The starting design was a nanobody modelled against a mostly helical surface of glutamyl-tRNA amidotransferase from the Bacteroidota/Chlorobiota group. All structures and outcomes here were computed, not measured.

Target: MLIETIRKDMQKAKMAKETVKANLLSTLYAEIFTQSKSGKEMTEDDEFKIIRKFIKNADDTIALGVSEEAVTKLNEEKKILEAYLPAQLSKEKIEEIITSLVAEGKTMKEIMPYFKENHNGLYDGRMVSEIVKAKTA

Starting nanobody: EVQLVESGGGLVQAGESLRLSCAASGSIDRFWIAGWYRQPPGKQREGVAAIYFGGETYYAESVKGRFAISKANAKNTVYLQMNSLRPEDTAVYYCKVSDADFDYWGQGTQVTVSS

This is the structural model for those sequences.
């Protein structure tokens, strides 16, 4: 479970006096822990969802037009958070996969489940749909 | 389900102060960011201020030093203290809170600053 890795990294950051990282991971750990106590089973995908929400909120805060110092801190936090997420497929890689599937005679109906089954959480579903439409039109 | 009700808006003269309140209908202990946004007449909605779970605050440069965001968890309320108001601060002000799954918005309160 990702929560245990986050706890260990938080302790390392505290010992190394990496204040931004330690504070961020403490907040993230507390949020994941709180949701795990809600009575529903916590999956690794649920943990990724929380991390992505933290990233979205950092982006929204930067969009307020905050100071350059705050932008630097928030971008550092985003970088730390992104390191816990699985590697995202690039647009180029998504195009490569879709081209191969279309060459096999697959349609949107078959390609979208393929991505869900084989690359779940690693792609933008709208981007995949748009590329499929472009390659099968 | 969370409902947000803004209050404290009104008509004031330039240089005066107002305090906006945003009361949540349920517990806000689970929220980890709250903020204020505004929509000036004929313009797009823009961010004003945000407060994180740990108390960290962020401000748009146009309001920094004049506005202060705060929260009172025991009252399920988020505040925006607006000092040294200017005509360009005239807008509908909206409260936003976020949990892990959703953003929640209030319906807005009008602030009008006359010269």

Numbering runs sequentially along each chain, without an antibody scheme. The nanobody's CDR1 lay against target E31, K53, F54 and N57, while CDR2 covered T61 and the helix bearing A70, K73 and L74. CDR3 formed salt bridges with target K53, K56 and D60, and the framework met L64 and G65. Each design below mutated the template, meaning the best design so far, and was compared with it.

The first design made W32Y in CDR1, where the tryptophan had rested against target E31, K53 and F54. It was predicted to bind more tightly and became the template. Tyrosine kept those partners and added I50, although binder Y37 lost contact with target L64. The narrower ring may have fitted better between the target's helices.

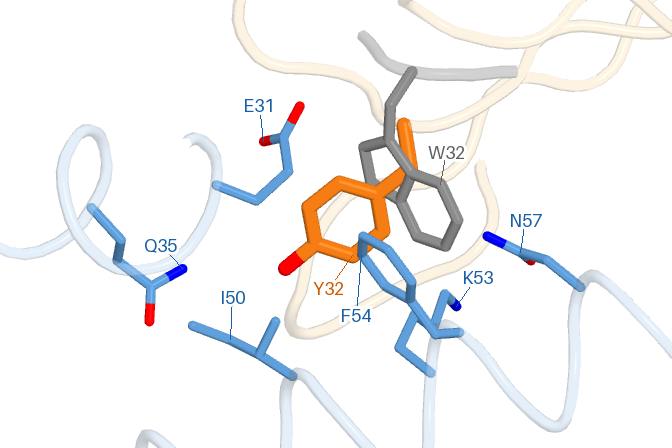
W32Y near target E31, I50, K53 and F54, with the old side chain gray, the new one orange and target residues blue. These views use one predicted model apiece and draw its polar contacts as dashes; a bond that most other predictions lack is treated as absent in the text.

Next came E56S+A100L. In CDR2, E56 had formed a salt bridge with target K73; in CDR3, A100 had only grazed Q35, K49, I50 and K53. The pair was predicted to stabilize the complex and was carried forward. S56 made no lasting contact, while L100 settled against target I50, K49 and K53. Leucine plausibly covered the isoleucine and the lysines' hydrocarbon stems, though serine may also have helped by removing an acid near target E77.

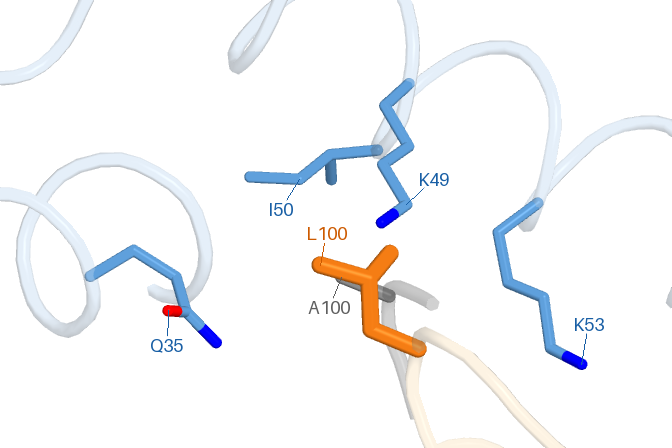
A100L beside target Q35, K49, I50 and K53.

Y58L+D101F replaced a CDR2 tyrosine that lay across target T61, A70 and L74 and hydrogen-bonded to K73, along with a CDR3 aspartate paired with K49. The design was predicted to bind far worse. No reliable binding arrangement emerged, so the new contacts were unknown. Both mutations removed polar interactions with lysines, and either could have been responsible.

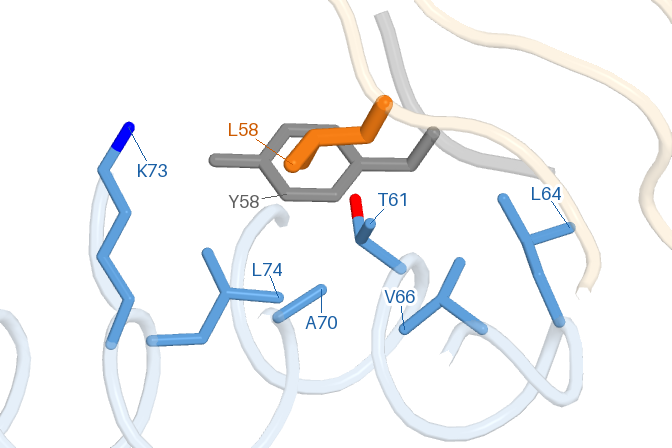
Y58L among target T61, A70, K73 and L74.

In S56R+D103Q, the serine had no regular partner, whereas CDR3's D103 bridged target K53 and K56 while sitting near D60. These mutations were expected to reduce affinity sharply, and the nanobody could not be placed with confidence. Both made the binder more positive near target lysines, a possible explanation.

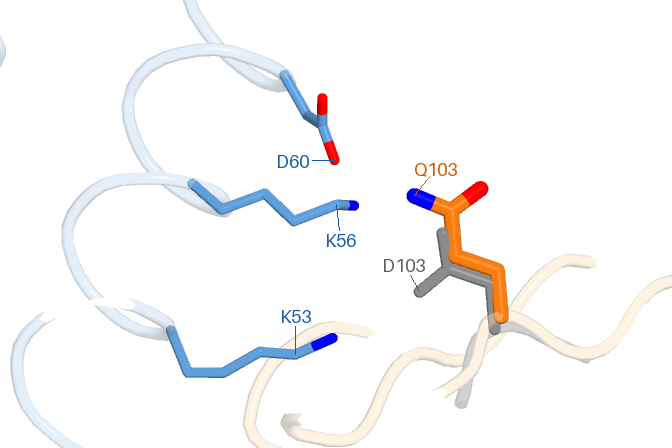
D103Q, laid onto the template's pose, near target K53, K56 and D60.

F53L changed a CDR2 phenylalanine that had no consistent contact with the target. This design was predicted to bind more weakly, and the template stayed. Leucine did reach target T27, so the contacts did not explain the loss.

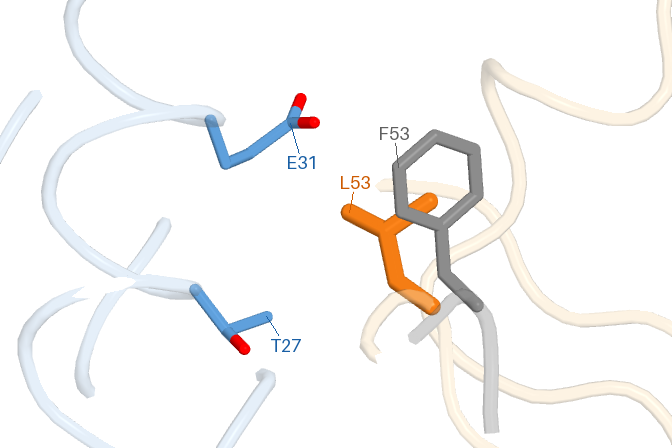
F53L near target T27 and E31.

I33M+Y52L+S98T altered all three CDRs. I33 had touched target N57, Y52 had lain against and hydrogen-bonded to both N57 and T61, and S98 had brushed K53. The combination was expected to enhance affinity and became the template. M33 spanned target N57 and D60, L52 kept only the contact with T61, and T98 remained peripheral. The backbone of binder Y32 gained a hydrogen bond to N57, and binder F53 reached T27. The loops may have seated more closely, but no single mutation could be credited.

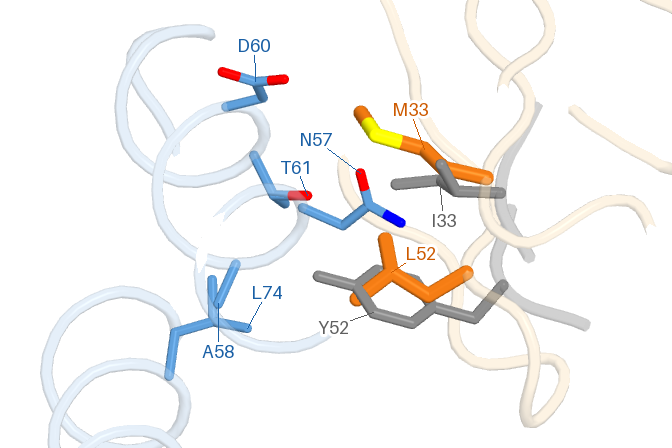
Y52L and I33M around target N57, D60 and T61.

Y32H+Y58V exchanged both interface tyrosines. Y32 had contacted target E31, K53, F54 and N57, and Y58 had covered T61, A70 and L74. The pair was predicted to destabilize the complex severely. The nanobody shifted, bringing H32 to target K53, K56 and N57 and V58 to T61 and L64, and binder R30 lost its salt bridge with E31. The smaller side chains probably could not hold both patches in register.

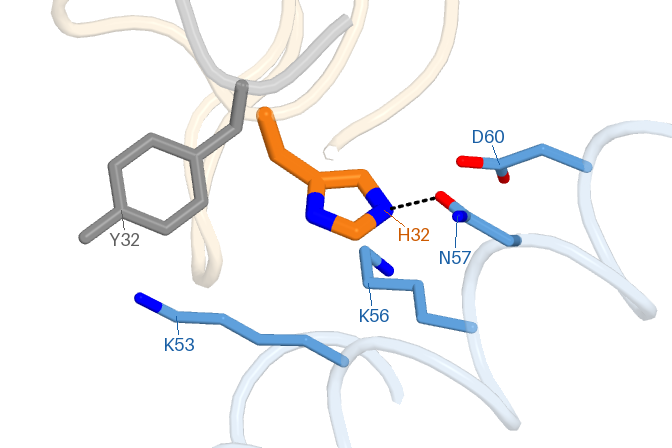
Y32H near target K53, K56 and N57, with the old binder laid onto the new pose.

Y58S+L100Y again changed the ring over target T61, A70 and L74, this time with the leucine touching K49, I50 and K53. Much weaker binding was predicted, and the model offered no dependable pose. Serine would have left a nonpolar patch uncovered, while tyrosine might have crowded the leucine's site.

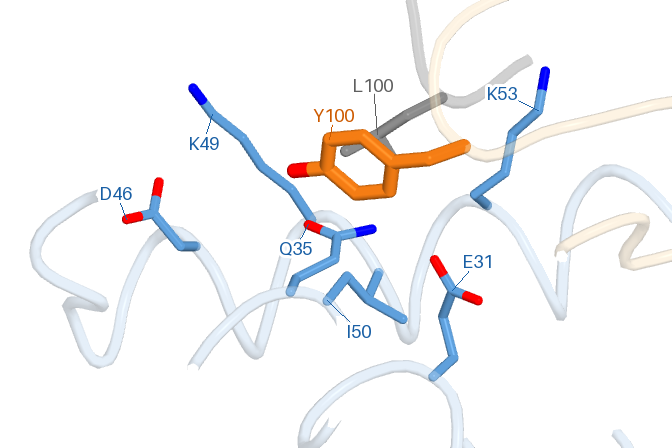
L100Y beside target K49, I50 and K53.

R30K+T98A involved a CDR1 arginine that paired with target E31 and touched T34, and a threonine that skimmed K53 and N57. Predicted binding was essentially unchanged, so the template was retained. K30 preserved the salt bridge without reaching T34, and A98 stayed at the margin. Either positive residue apparently served, and the threonine seemed to contribute little.

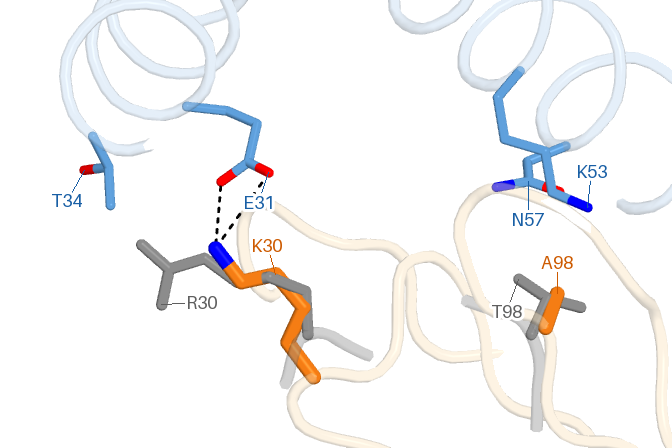
R30K and T98A with target E31, T34, K53 and N57.

R30V+Y32H removed the same arginine, partner of target E31 and T34, and the tyrosine contacting E31, K53, F54 and N57. This was expected to hurt binding. V30 fell out of contact, and H32 kept only E31, to which it hydrogen-bonded. Losing the charge pair, the broad ring contact or both probably accounted for the decline.

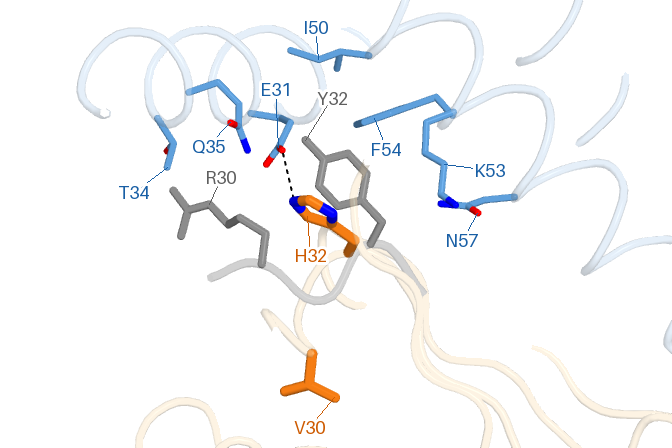
Y32H and R30V near target E31, T34, K53 and F54.

In L52A+Y58H+K96I, L52 had touched target T61, Y58 had covered T61, A70 and L74, and CDR3's K96 had paired with D60 while lying near K56. The design was predicted to bind much worse. It adopted a different pose, with A52 at target S26 and T27, H58 along T27, A30, E31 and T34, and I96 on F33. The move suggested that too little remained to hold the original site.

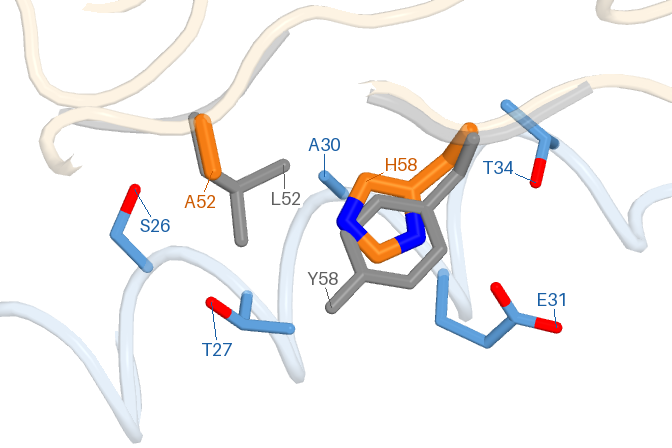
Y58H and L52A near target S26, T27, E31 and T34, with the old binder laid onto the new pose.

A50V+Y58D+D101L changed a CDR2 alanine at the edge of target T61 and L64, the tyrosine over T61, A70 and L74, and the aspartate paired with K49. A large loss of affinity was expected, and no credible pose was found. Placing a charge on a largely nonpolar patch was one likely cost, and giving up a salt bridge another.

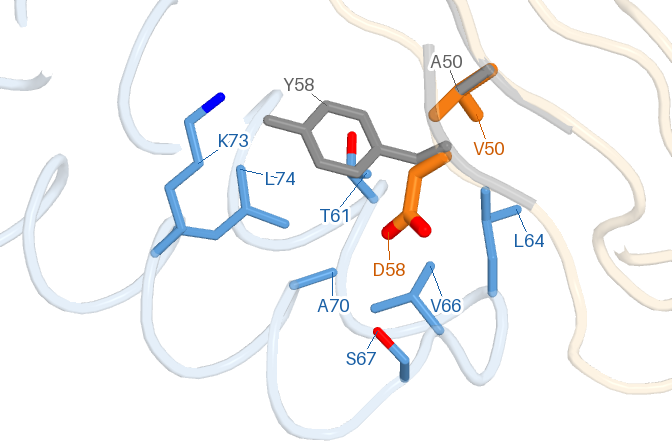
Y58D and A50V, laid onto the template's pose, near target T61, L64, A70 and L74.

A34L+F53L combined a CDR1 position that was not engaging the target with the phenylalanine that by now touched target T27, E31 and F54. The design was predicted to bind better and became the template. L53 kept all three partners and L34 gained none, while the Y32 backbone bond to target N57 and the D103 bridge to target K56 disappeared. The contacts did not explain the gain. F53L alone had hurt in an earlier template, so L34 or the intervening mutations may have changed how the loops sat.

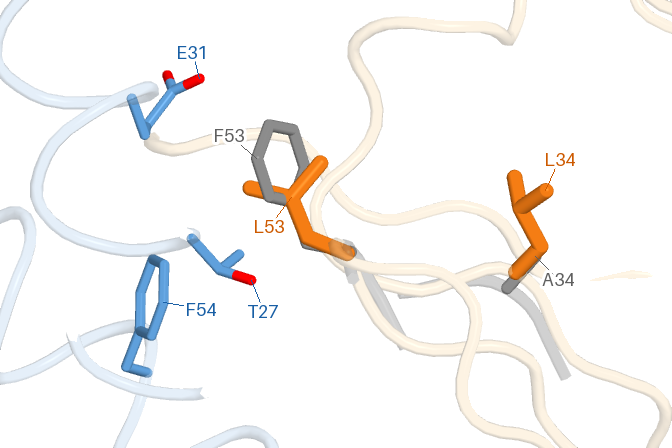
F53L and A34L, with target T27, E31 and F54.

Y58R changed only the tyrosine that covered target T61, A70 and L74 and hydrogen-bonded to K73. It was predicted to destabilize the complex greatly. Arginine retained just T61 and brought a positive charge close to K73. Repulsion may have contributed, but the poor showing of every design replacing Y58 also pointed to the loss of the broad ring itself.

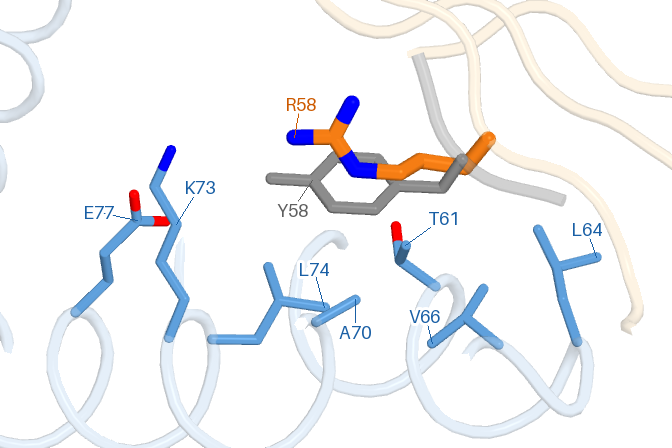
Y58R among target T61, A70, K73 and L74.

Y32D+L100E put acids in place of the tyrosine contacting target E31, I50, K53 and F54 and the leucine against K49, I50 and K53. The pair was expected to hurt badly. D32 formed a salt bridge with K53 and a backbone hydrogen bond to N57, but E100 scarcely reached K53, and binder L53, D99 and D101 all lost contacts. Despite its lysines, this patch seemed to need nonpolar cover more than extra charge.

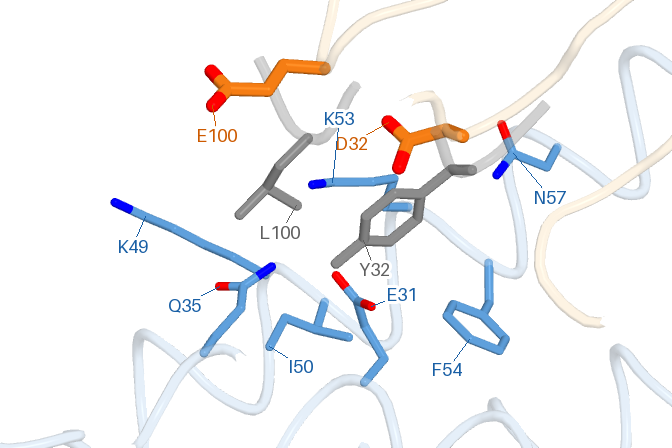
Y32D and L100E around target E31, K49, I50, K53 and F54.

G54Y+D101F placed rings at a CDR2 glycine that grazed target T27 and at the aspartate paired with K49. The design was predicted to bind far more weakly. Y54 leaned on T27 and hydrogen-bonded to E77, whereas F101 found no stable partner. The lost salt bridge may have outweighed these additions, or the loop may have needed glycine's flexibility.

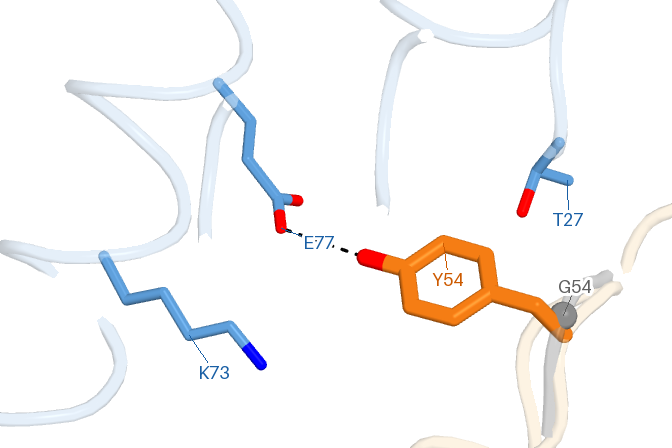
G54Y near target T27, K73 and E77.

T98D+D101P altered two CDR3 residues, one lightly touching target K53 and N57 and the other bridging to K49. It was expected to reduce affinity and was not kept. D98 gained salt bridges with K53 and K56 and a hydrogen bond to N57, but also approached the negative D60. P101 only skimmed K53, and binder L100 lost contact with K49. Repulsion, the missing K49 bridge or a stiffened loop could have offset the new bonds.

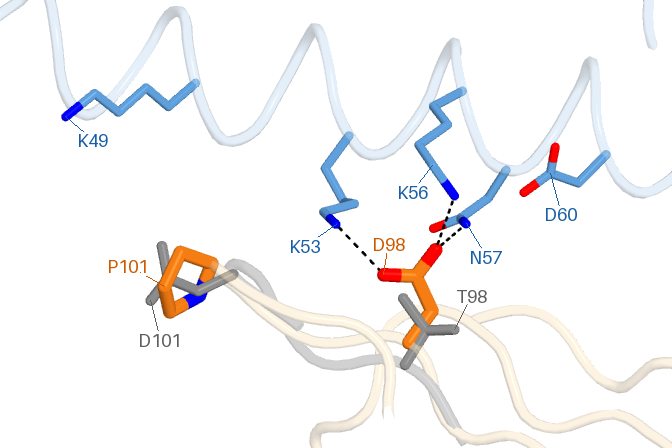
T98D and D101P near target K49, K53, K56, N57 and D60.

The best design overall carried W32Y+I33M+A34L+Y52L+F53L+E56S+S98T+A100L. It was predicted to bind far more tightly than the start, with a confidently modelled interface.

Final nanobody: EVQLVESGGGLVQAGESLRLSCAASGSIDRFYMLGWYRQPPGKQREGVAAILLGGSTYYAESVKGRFAISKANAKNTVYLQMNSLRPEDTAVYYCKVTDLDFDYWGQGTQVTVSS

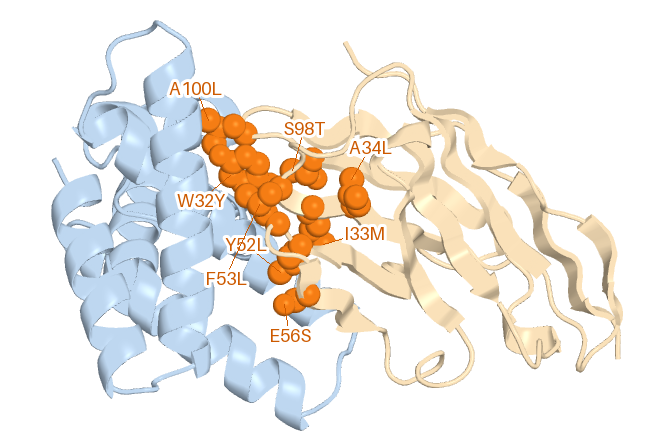
The final complex, with the target pale blue, the binder pale orange and side chains that differ from the start as orange spheres.

For this target, the predictions favored tyrosine at two binder positions: 58, covering target T61, A70 and L74 with a hydrogen bond to K73, and 32, covering E31, I50, K53 and F54. These had the most direct support, since each was tested by a single mutation. The favored designs also had medium-sized nonpolar side chains, with L100 against target I50 and its neighbouring lysines, M33 over N57 and D60, and leucines at 34, 52 and 53, although these gains came only in combinations.

Around that core, the predictions favored complementary charges: arginine or lysine at binder 30 for target E31, K96 for D60, D101 for K49 and D103 for K53. They argued against shrinking or charging either tyrosine, putting an acid at binder 100, removing the CDR3 aspartates at 101 and 103, and placing positive charge beside target K73, though most of these changes were tested only alongside others.